# Shaping a minibinder against an acidic surface of a MIP18 family-like protein

An acidic surface interrupted by hydrophobic side chains poses an awkward problem: a binder has to cover the nonpolar parts without stranding carboxylates and loop backbone away from water. That was the task for an 89-residue helical minibinder directed at a MIP18 family-like domain-containing protein from Leptospiraceae. All structures and binding effects described here were computed, and none has been tested by experiment.

Target sequence: MLEAPTNMLEEQIYEEIKKVEDPEIGISVAELGLIYRIKVEGSKAKIDMTYTSMACPAGPQMKQQIKDHTLRVEGITDAQVEVVWIPKWDPREMATEEAKMDLGIFD

Starting binder sequence: SGYMSREELREEIRNMAIALGFRQVAQAADKLFDLIDEEMVDEEFNEEFQDIRREFRRGRGRGRRRRLLKRLRRLMMRLVKRLRAARRQ

Modelled complex:
């Protein structure tokens, strides 16, 4: 995540979002580095995420699953998921070592 | 029981990943085996994979799929580390 969680609710949301997988790849959206930031104000969460490409066919499904998992967190009553394109997703910089291996990135 | 060659390991690992529903992992494994040397798949690697395969063939237990994936990813990461070390030499 580009911006670290700043409180317990943001951390709890991130733990729930880890359970969402990119259905084309079968890898957690969190391990892939697709979640850029989570902000909570009161009981409202805003999640900035991206896709592996601009033509991601699984995009709407992942966006909805992220929203659904965010709403599972106690104390969250509203969730806004925004797809952002800057910075461009770069798995070499953003994915975990295990996810990079799964993507065939070995350097 | 027995020694598996580099190509036998490639086939078995790829097929296991596909059977477990991890097609991206199967493609990554195939790419990794294109890059490694026969010596990187030593007897210890062989033994660990065959133990994973025995668990896979038993076909039972809660959490089996996730556990097998974790073991397979760990085994593949050992090859990645060996590849990186060899490239530094």
């Amino acid at each position: 995540m580009l911006e670290a969680p700043t409180n317990m609710l943001e951390e709890q949301i991130y733990e729930e979002i880890k359970k969402v997988e990119d259905p084309e790849i079968g890898i957690s959206v969190a391990e892939l580095g697709l979640i850029y930031r989570i902000k909570v104000e009161g009981s409202k969460a805003k999640i900035d995420m991206t896709y592996t490409s601009m033509a991601c066919p699984a995009g709407p499904q992942m966006k909805q699953q992220i929203k659904d998992h965010t709403l599972r967190v106690e104390g969250i009553t509203d969730a806004q998921v925004e797809v952002v394109w800057i910075p461009k997703w770069d798995p070499r910089e953003m994915a975990t070592e295990e996810a990079k291996m799964d993507l065939g990135i070995f350097d | 029981s027995g020694y598996m060659s580099r190509e036998e390991l490639r086939e078995e690992i790829r097929n296991m990943a596909i059977a477990l529903g991890f097609r991206q992992v199967a493609q990554a494994a195939d790419k990794l085996f294109d890059l490694i040397d026969e010596e990187m798949v030593d007897e210890e690697f062989n033994e660990e994979f065959q133990d994973i395969r025995r668990e896979f063939r038993r076909g039972r237990g809660r959490g089996r799929r996730r556990r097998l994936l974790k073991r397979l990813r760990r085994l593949m990461m050992r090859l990645v580390k060996r590849l990186r070390a060899a490239r530094r030499q």

The starting binder met the target through helices 2 and 4. From helix 2, Val25 and Ala28 rested against target Asp102, Lys31 hydrogen-bonded to the backbone of target Gly104, and Lys31, Leu32 and Leu35 gathered around target Phe106. From helix 4, Met76, Met77 and Val80 covered target Met101, while Arg73 formed salt bridges with target Glu31 and Asp102, and Arg84 with target Glu97.

## L32Y and L35I

The first candidate carried L32Y and L35I in helix 2, and predicted binding was greatly reduced relative to the start. Both leucines had lain against target Phe106, and the variant could not be placed reliably. A bulky phenol or a β-branched side chain may have fitted poorly beside that ring.

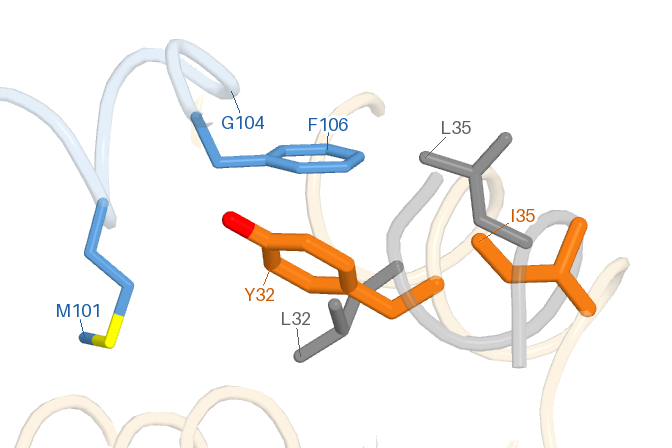
L32Y and L35I beside target Met101, Gly104 and Phe106, with old side chains in gray, new ones in orange and target residues in blue. The close-ups each come from a single predicted structure, whose polar contacts are dashed; the description keeps to bonds found in a majority of the models.

## V25P and K31R

With V25P and K31R, also in helix 2, the modelled interaction got weaker. Pro25 kept contact with target Asp102 and added Ile25, and binder Arg73 gained a hydrogen bond to the target's Gly26 backbone. Arg31, however, lost the lysine's hydrogen bond to target Gly104 and its contact with Phe106. Those losses, or proline's constraint on the helix, probably outweighed the gains.

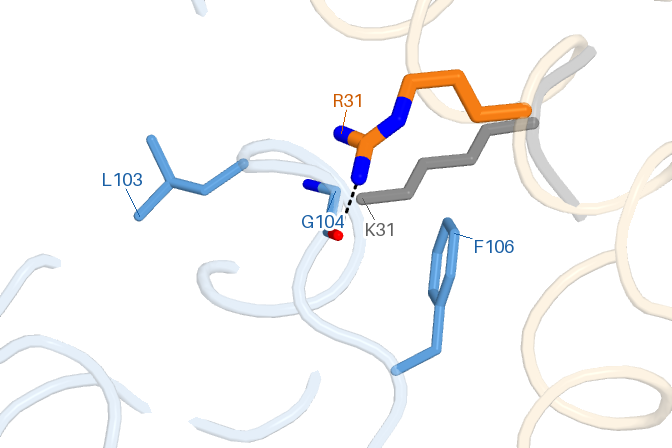
K31R with target Leu103, Gly104 and Phe106.

## R73Y and M77V

Combining R73Y and M77V in helix 4 was predicted to be strongly deleterious. No dependable binding geometry emerged. Tyrosine cannot reproduce the arginine's salt bridges to target Glu31 and Asp102, and valine has less reach than the methionine that had touched target Glu98 and Met101, so either could have contributed.

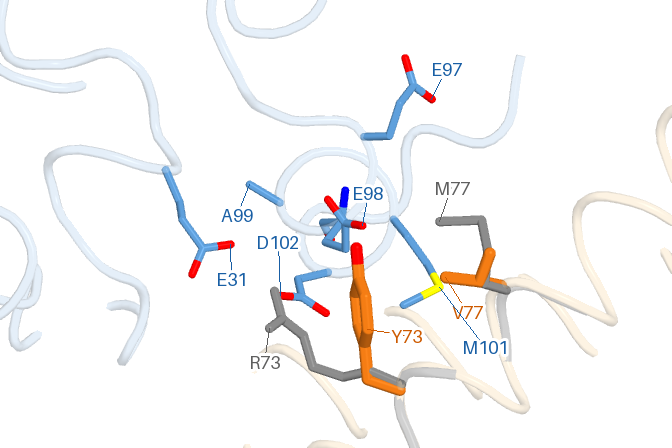
R73Y and M77V overlaid on the earlier design's pose, with target Glu31, Glu98, Met101 and Asp102.

## A17Y and F22Y

A17Y in helix 1 and F22Y in the following loop together improved predicted binding, and this candidate became the best design so far. Binder position 17 made no consistent target contact before or after. Tyr22 settled against target Gly26, where phenylalanine had found no lasting partner, while binder Ala28 left target Asp102. The new loop contact is the more visible explanation, although Tyr17 could have helped indirectly.

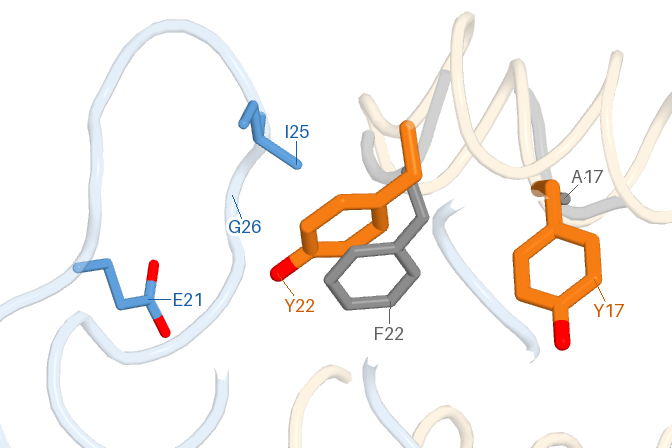
F22Y and A17Y with target Glu21, Ile25 and Gly26.

## R73H and L83I

Added to that design, R73H and L83I sharply reduced predicted binding. The binder's placement became uncertain. In helix 4, Leu83 had only grazed target Phe106, whereas Arg73 had paired with target Glu31 and Asp102. Suspicion therefore falls mainly on the shorter, mostly neutral histidine.

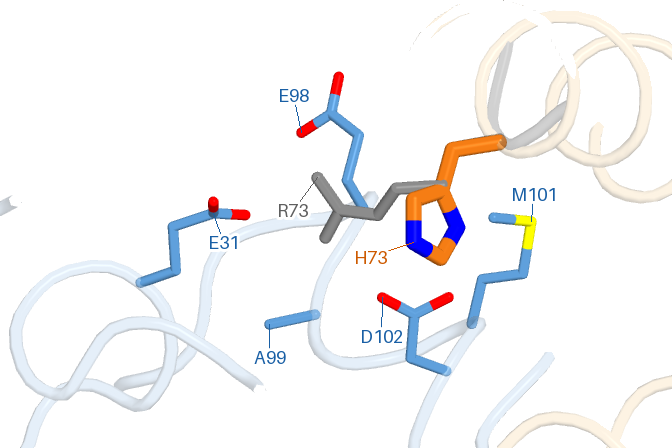
R73H superimposed on the earlier design's pose, near target Glu31, Glu98, Met101 and Asp102.

## L32F and R73E

The next candidate paired L32F with R73E, and the modelled interaction became far weaker. Again there was no trustworthy complex to inspect. Glutamate at binder position 73 would face target Glu31 and Asp102 with a like charge, making repulsion plausible. Any cost of enlarging binder Leu32 beside target Phe106 could not be separated from this.

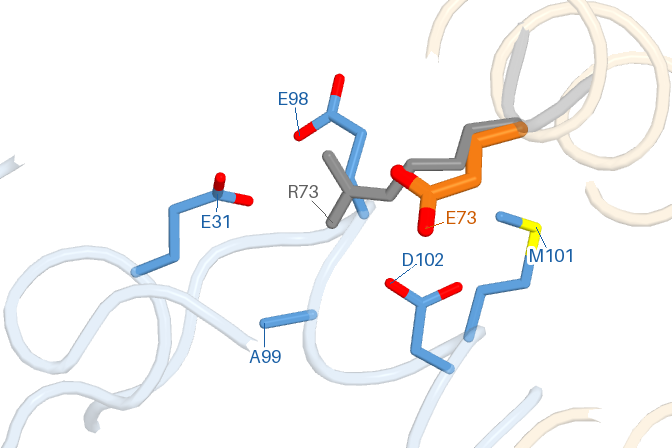
R73E laid onto the earlier design's pose, with target Glu31, Glu98, Met101 and Asp102.

## E47R and M77I

E47R with M77I was predicted to be roughly neutral, and the pair was not kept. Binder position 47, in helix 3, did not engage the target with either charge. Ile77 retained the methionine's contacts with target Glu97 and Met101 but lost Glu98, suggesting that isoleucine was an adequate substitute.

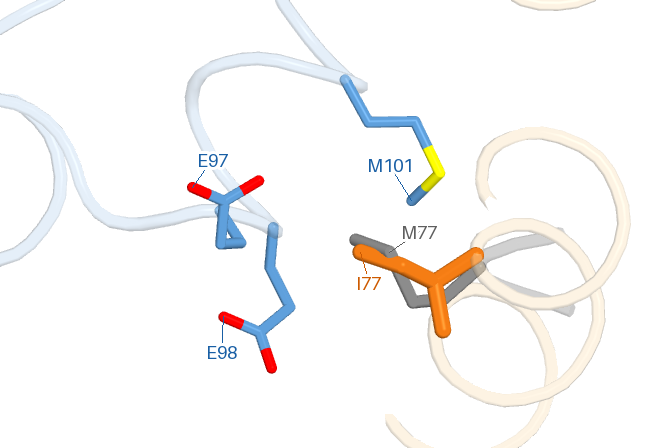
M77I beside target Glu97, Glu98 and Met101.

## Y22H and V25Y

Introducing Y22H and V25Y reduced predicted binding. His22 gave up the tyrosine's contact with target Gly26. Tyr25 reached target Ile27 as well as Asp102, and binder Arg87 gained a hydrogen bond to the target's Phe106 backbone. These additions apparently failed to offset the lost loop contact, or the larger residue at position 25 carried its own cost.

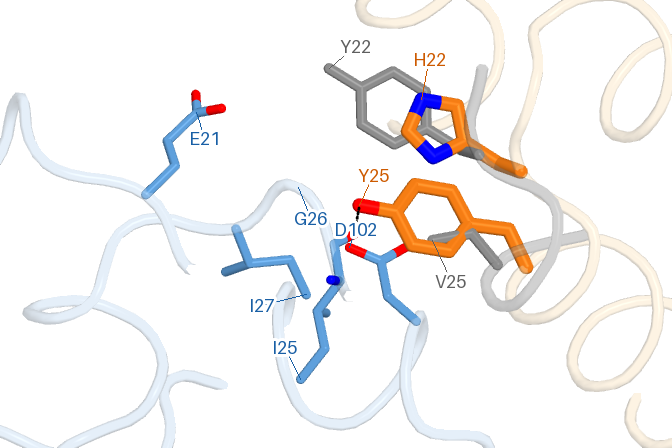
V25Y and Y22H with target Glu21, Ile25, Gly26, Ile27 and Asp102.

## M77I and V80Y

When M77I returned alongside V80Y, the modelled interaction got stronger, and both mutations were carried forward. Tyr80 preserved the valine's contacts with target Met101 and Phe106, and also leaned against Glu97 and hydrogen-bonded to it. Tyrosine suits such a boundary, offering a ring to nonpolar neighbors and a hydroxyl to a carboxylate.

Ile77 touched target Glu98 and Met101. Elsewhere, binder Tyr22 spread onto target Glu24 and Ile25, and binder Val25 shifted from target Asp102 to Ile25. Since M77I had been part of a neutral pair, V80Y was the likelier source of the gain, though it was never tried alone.

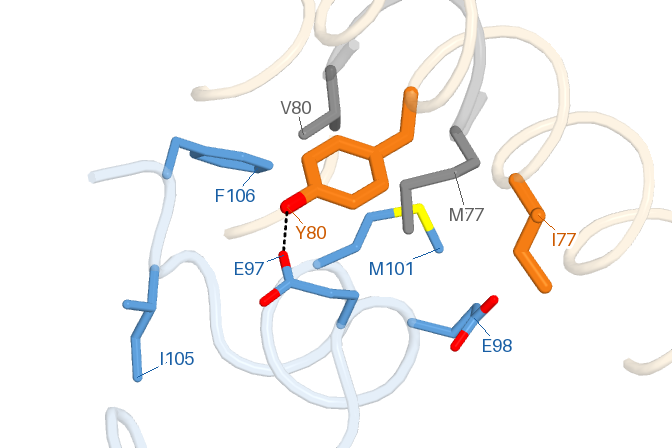
V80Y and M77I with target Glu97, Glu98, Met101, Ile105 and Phe106.

## L32A and I77Y

On this new background, L32A and I77Y were predicted to be highly deleterious. Ala32 still touched target Phe106 but no longer reached Met101. Tyr77 also left target Met101, despite gaining a hydrogen bond to Asp102. Binder Met76 lost the same target methionine, and Tyr80 lost its hydrogen bond to target Glu97. The new polar contact seems to have been a poor exchange for hydrophobic coverage.

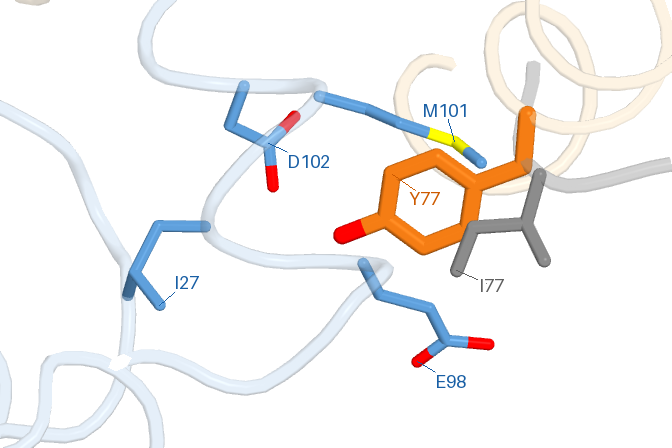
I77Y with target Ile27, Glu98, Met101 and Asp102.

## Y22M and E44R

Y22M and E44R weakened the modelled interaction. The binder's tyrosine had spanned target Glu24, Ile25 and Gly26, whereas methionine met only Ile25. Binder position 44 in helix 3 had no persistent contact either way, so the likelier cause was the loss of a broad ring against the target loop.

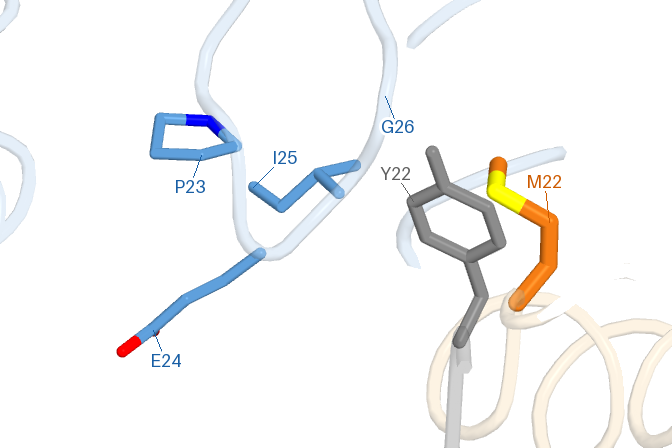
Y22M beside target Pro23, Glu24, Ile25 and Gly26.

## R73A and R84Y

With R73A and R84Y, predicted binding fell steeply. The variant had no well-defined position on the target. Both mutations removed positive charge from helix 4, where Arg73 had paired with target Glu31 and Asp102, and Arg84 with target Glu97. Lost charge complementarity is a reasonable inference.

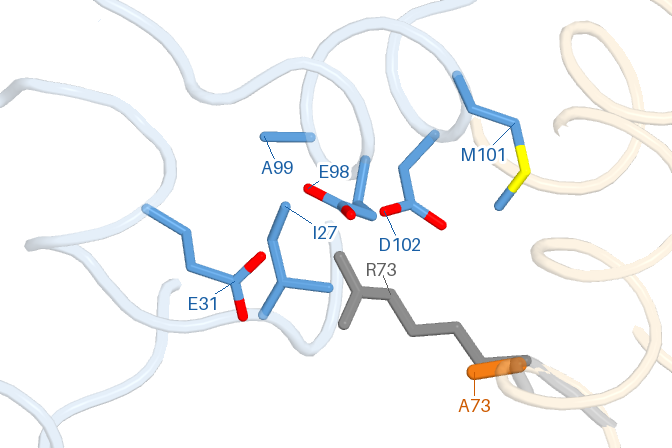
R73A overlaid on the earlier design's pose, with target Ile27, Glu31, Met101 and Asp102.

## R73N and R87E

The candidate bearing R73N and R87E also showed greatly reduced predicted binding. Its docking was too uncertain to interpret. Asparagine lacks the length and charge with which Arg73 had engaged the target carboxylates. Glu87, meanwhile, replaced an arginine hydrogen-bonded to the target's Phe106 backbone and brought negative charge toward an acidic surface.

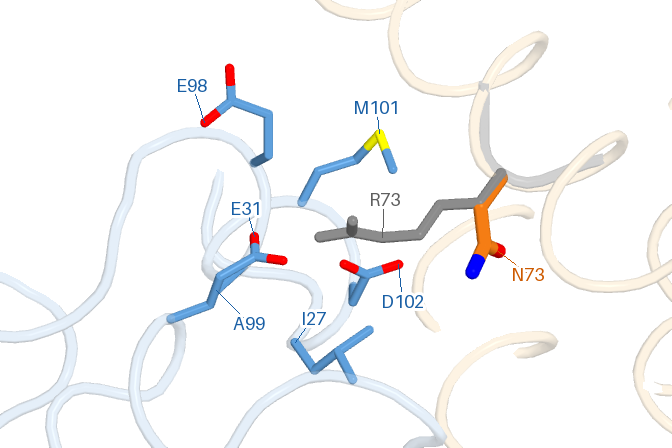
R73N superimposed on the earlier design's pose, with target Ile27, Glu31, Met101 and Asp102.

## Y22F and Y80V

The reversions Y22F and Y80V made the modelled interaction much weaker. Phe22 kept target Ile25 and Gly26 but lost Glu24, while Val80 kept target Met101 and Phe106 but lost Glu97, hydrogen bond included. Binder Arg84 regained hydrogen bonds to the backbone of target Phe106 and Asp107 as binder Arg87 lost its own. The result suggests that the tyrosines' reach toward acidic residues mattered, without showing which mattered more.

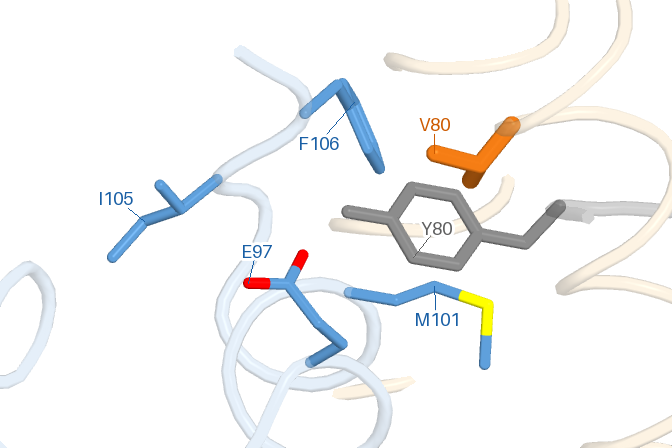
Y80V with target Glu97, Met101, Ile105 and Phe106.

## F49Y and L69H

F49Y in helix 3 and L69H in helix 4 were predicted to be beneficial together, and the candidate became the best design so far. Leu69 had merely brushed target Gly26; histidine sat against it and hydrogen-bonded to its backbone. Glycine leaves its main chain accessible, which suits a polar ring. Binder Ala28 also gained contact with target Leu103. Neither residue at binder position 49 engaged the target, so His69 is the more direct explanation, though an indirect effect of Tyr49 remains possible.

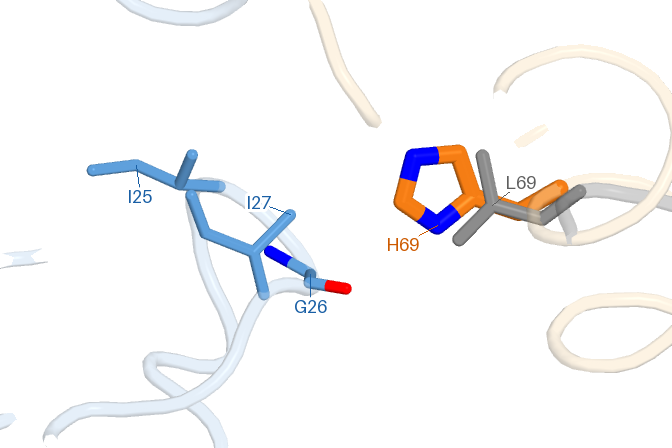
L69H beside target Ile25, Gly26 and Ile27.

## Y80V and R84Q

Made from that design, Y80V with R84Q reduced predicted binding. Both binder positions lost contact with target Glu97, although Gln84 found a hydrogen bond to the target's Phe106 backbone. Binder Leu32 and Met76 also slipped off target Met101. This again fitted a role for Tyr80 in joining the acidic and hydrophobic parts of the site.

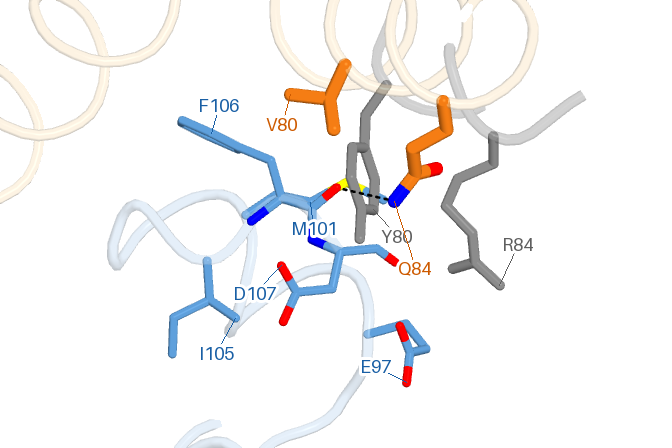
Y80V and R84Q with target Glu97, Met101, Ile105, Phe106 and Asp107.

## R73H and I77F

R73H combined with I77F was predicted to be deleterious. Unlike earlier replacements of Arg73, this one left an interpretable complex and a smaller penalty, perhaps because the surrounding interface had changed. His73 hydrogen-bonded to target Asp102 and touched Glu98 and Met101, but the salt bridges and the contact with target Ile27 were gone. Phe77 kept target Glu98 and Met101 and added Glu97, while binder Tyr22 and Ala28 lost target Glu24 and Leu103, respectively. A neutral hydrogen bond probably could not replace the ion pairs.

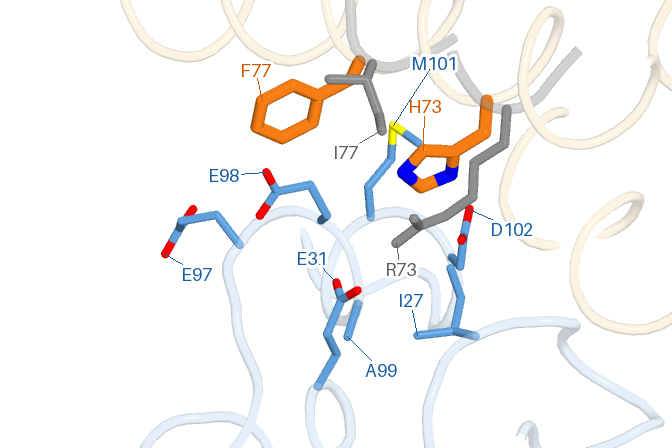
R73H and I77F with target Ile27, Glu31, Glu97, Glu98, Met101 and Asp102.

## The resulting design

The best design overall was the candidate that added F49Y and L69H to A17Y, F22Y, M77I and V80Y. Its predicted binding was greatly improved over the start, and its interface was modelled with confidence.

Final binder sequence: SGYMSREELREEIRNMYIALGYRQVAQAADKLFDLIDEEMVDEEFNEEYQDIRREFRRGRGRGRRRRLHKRLRRLMIRLYKRLRAARRQ

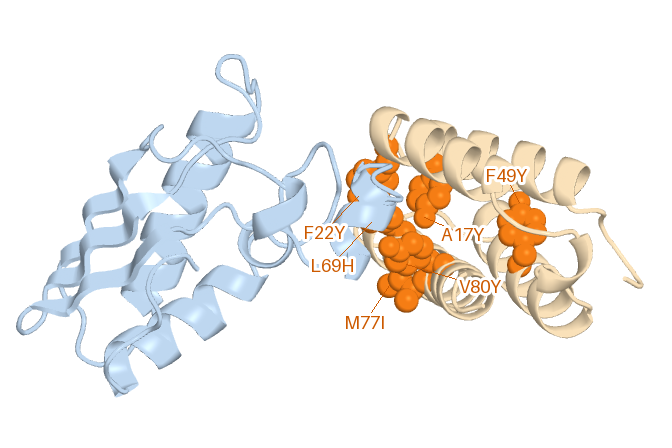
The whole final complex, with the target in pale blue, the binder in pale orange and side chains that differ from the start as orange spheres.

## What this target wants from a binder

The predictions favor a long, positively charged side chain at binder position 73, where arginine bridged target Glu31 and Asp102. Every candidate that replaced it fared worse, although each carried a second mutation. Other binder arginines lined the final site, with Arg66 pairing with target Glu21, Arg84 lying against target Glu97 and Arg87 hydrogen-bonding to the target's Phe106 backbone.

They also favor hydrophobic cover over target Met101 and Phe106, supplied by binder Leu32, Leu35, Met76 and isoleucine or methionine at 77. Around that patch, the preferred designs used rings with polar groups: Tyr80 reaching target Glu97, Tyr22 lying along target Glu24 to Gly26, and His69 meeting the target's Gly26 backbone. Binder Tyr17 and Tyr49 came along with interface mutations, and their own value is unknown.

The models argue against neutral or acidic replacements for Arg73, against giving up the tyrosines at 22 and 80, and against uncovering target Met101. More tentatively, they discourage changing the size of binder Leu32. A new hydrogen bond accompanied improved predicted binding only when the central salt bridges and hydrophobic contacts survived alongside it.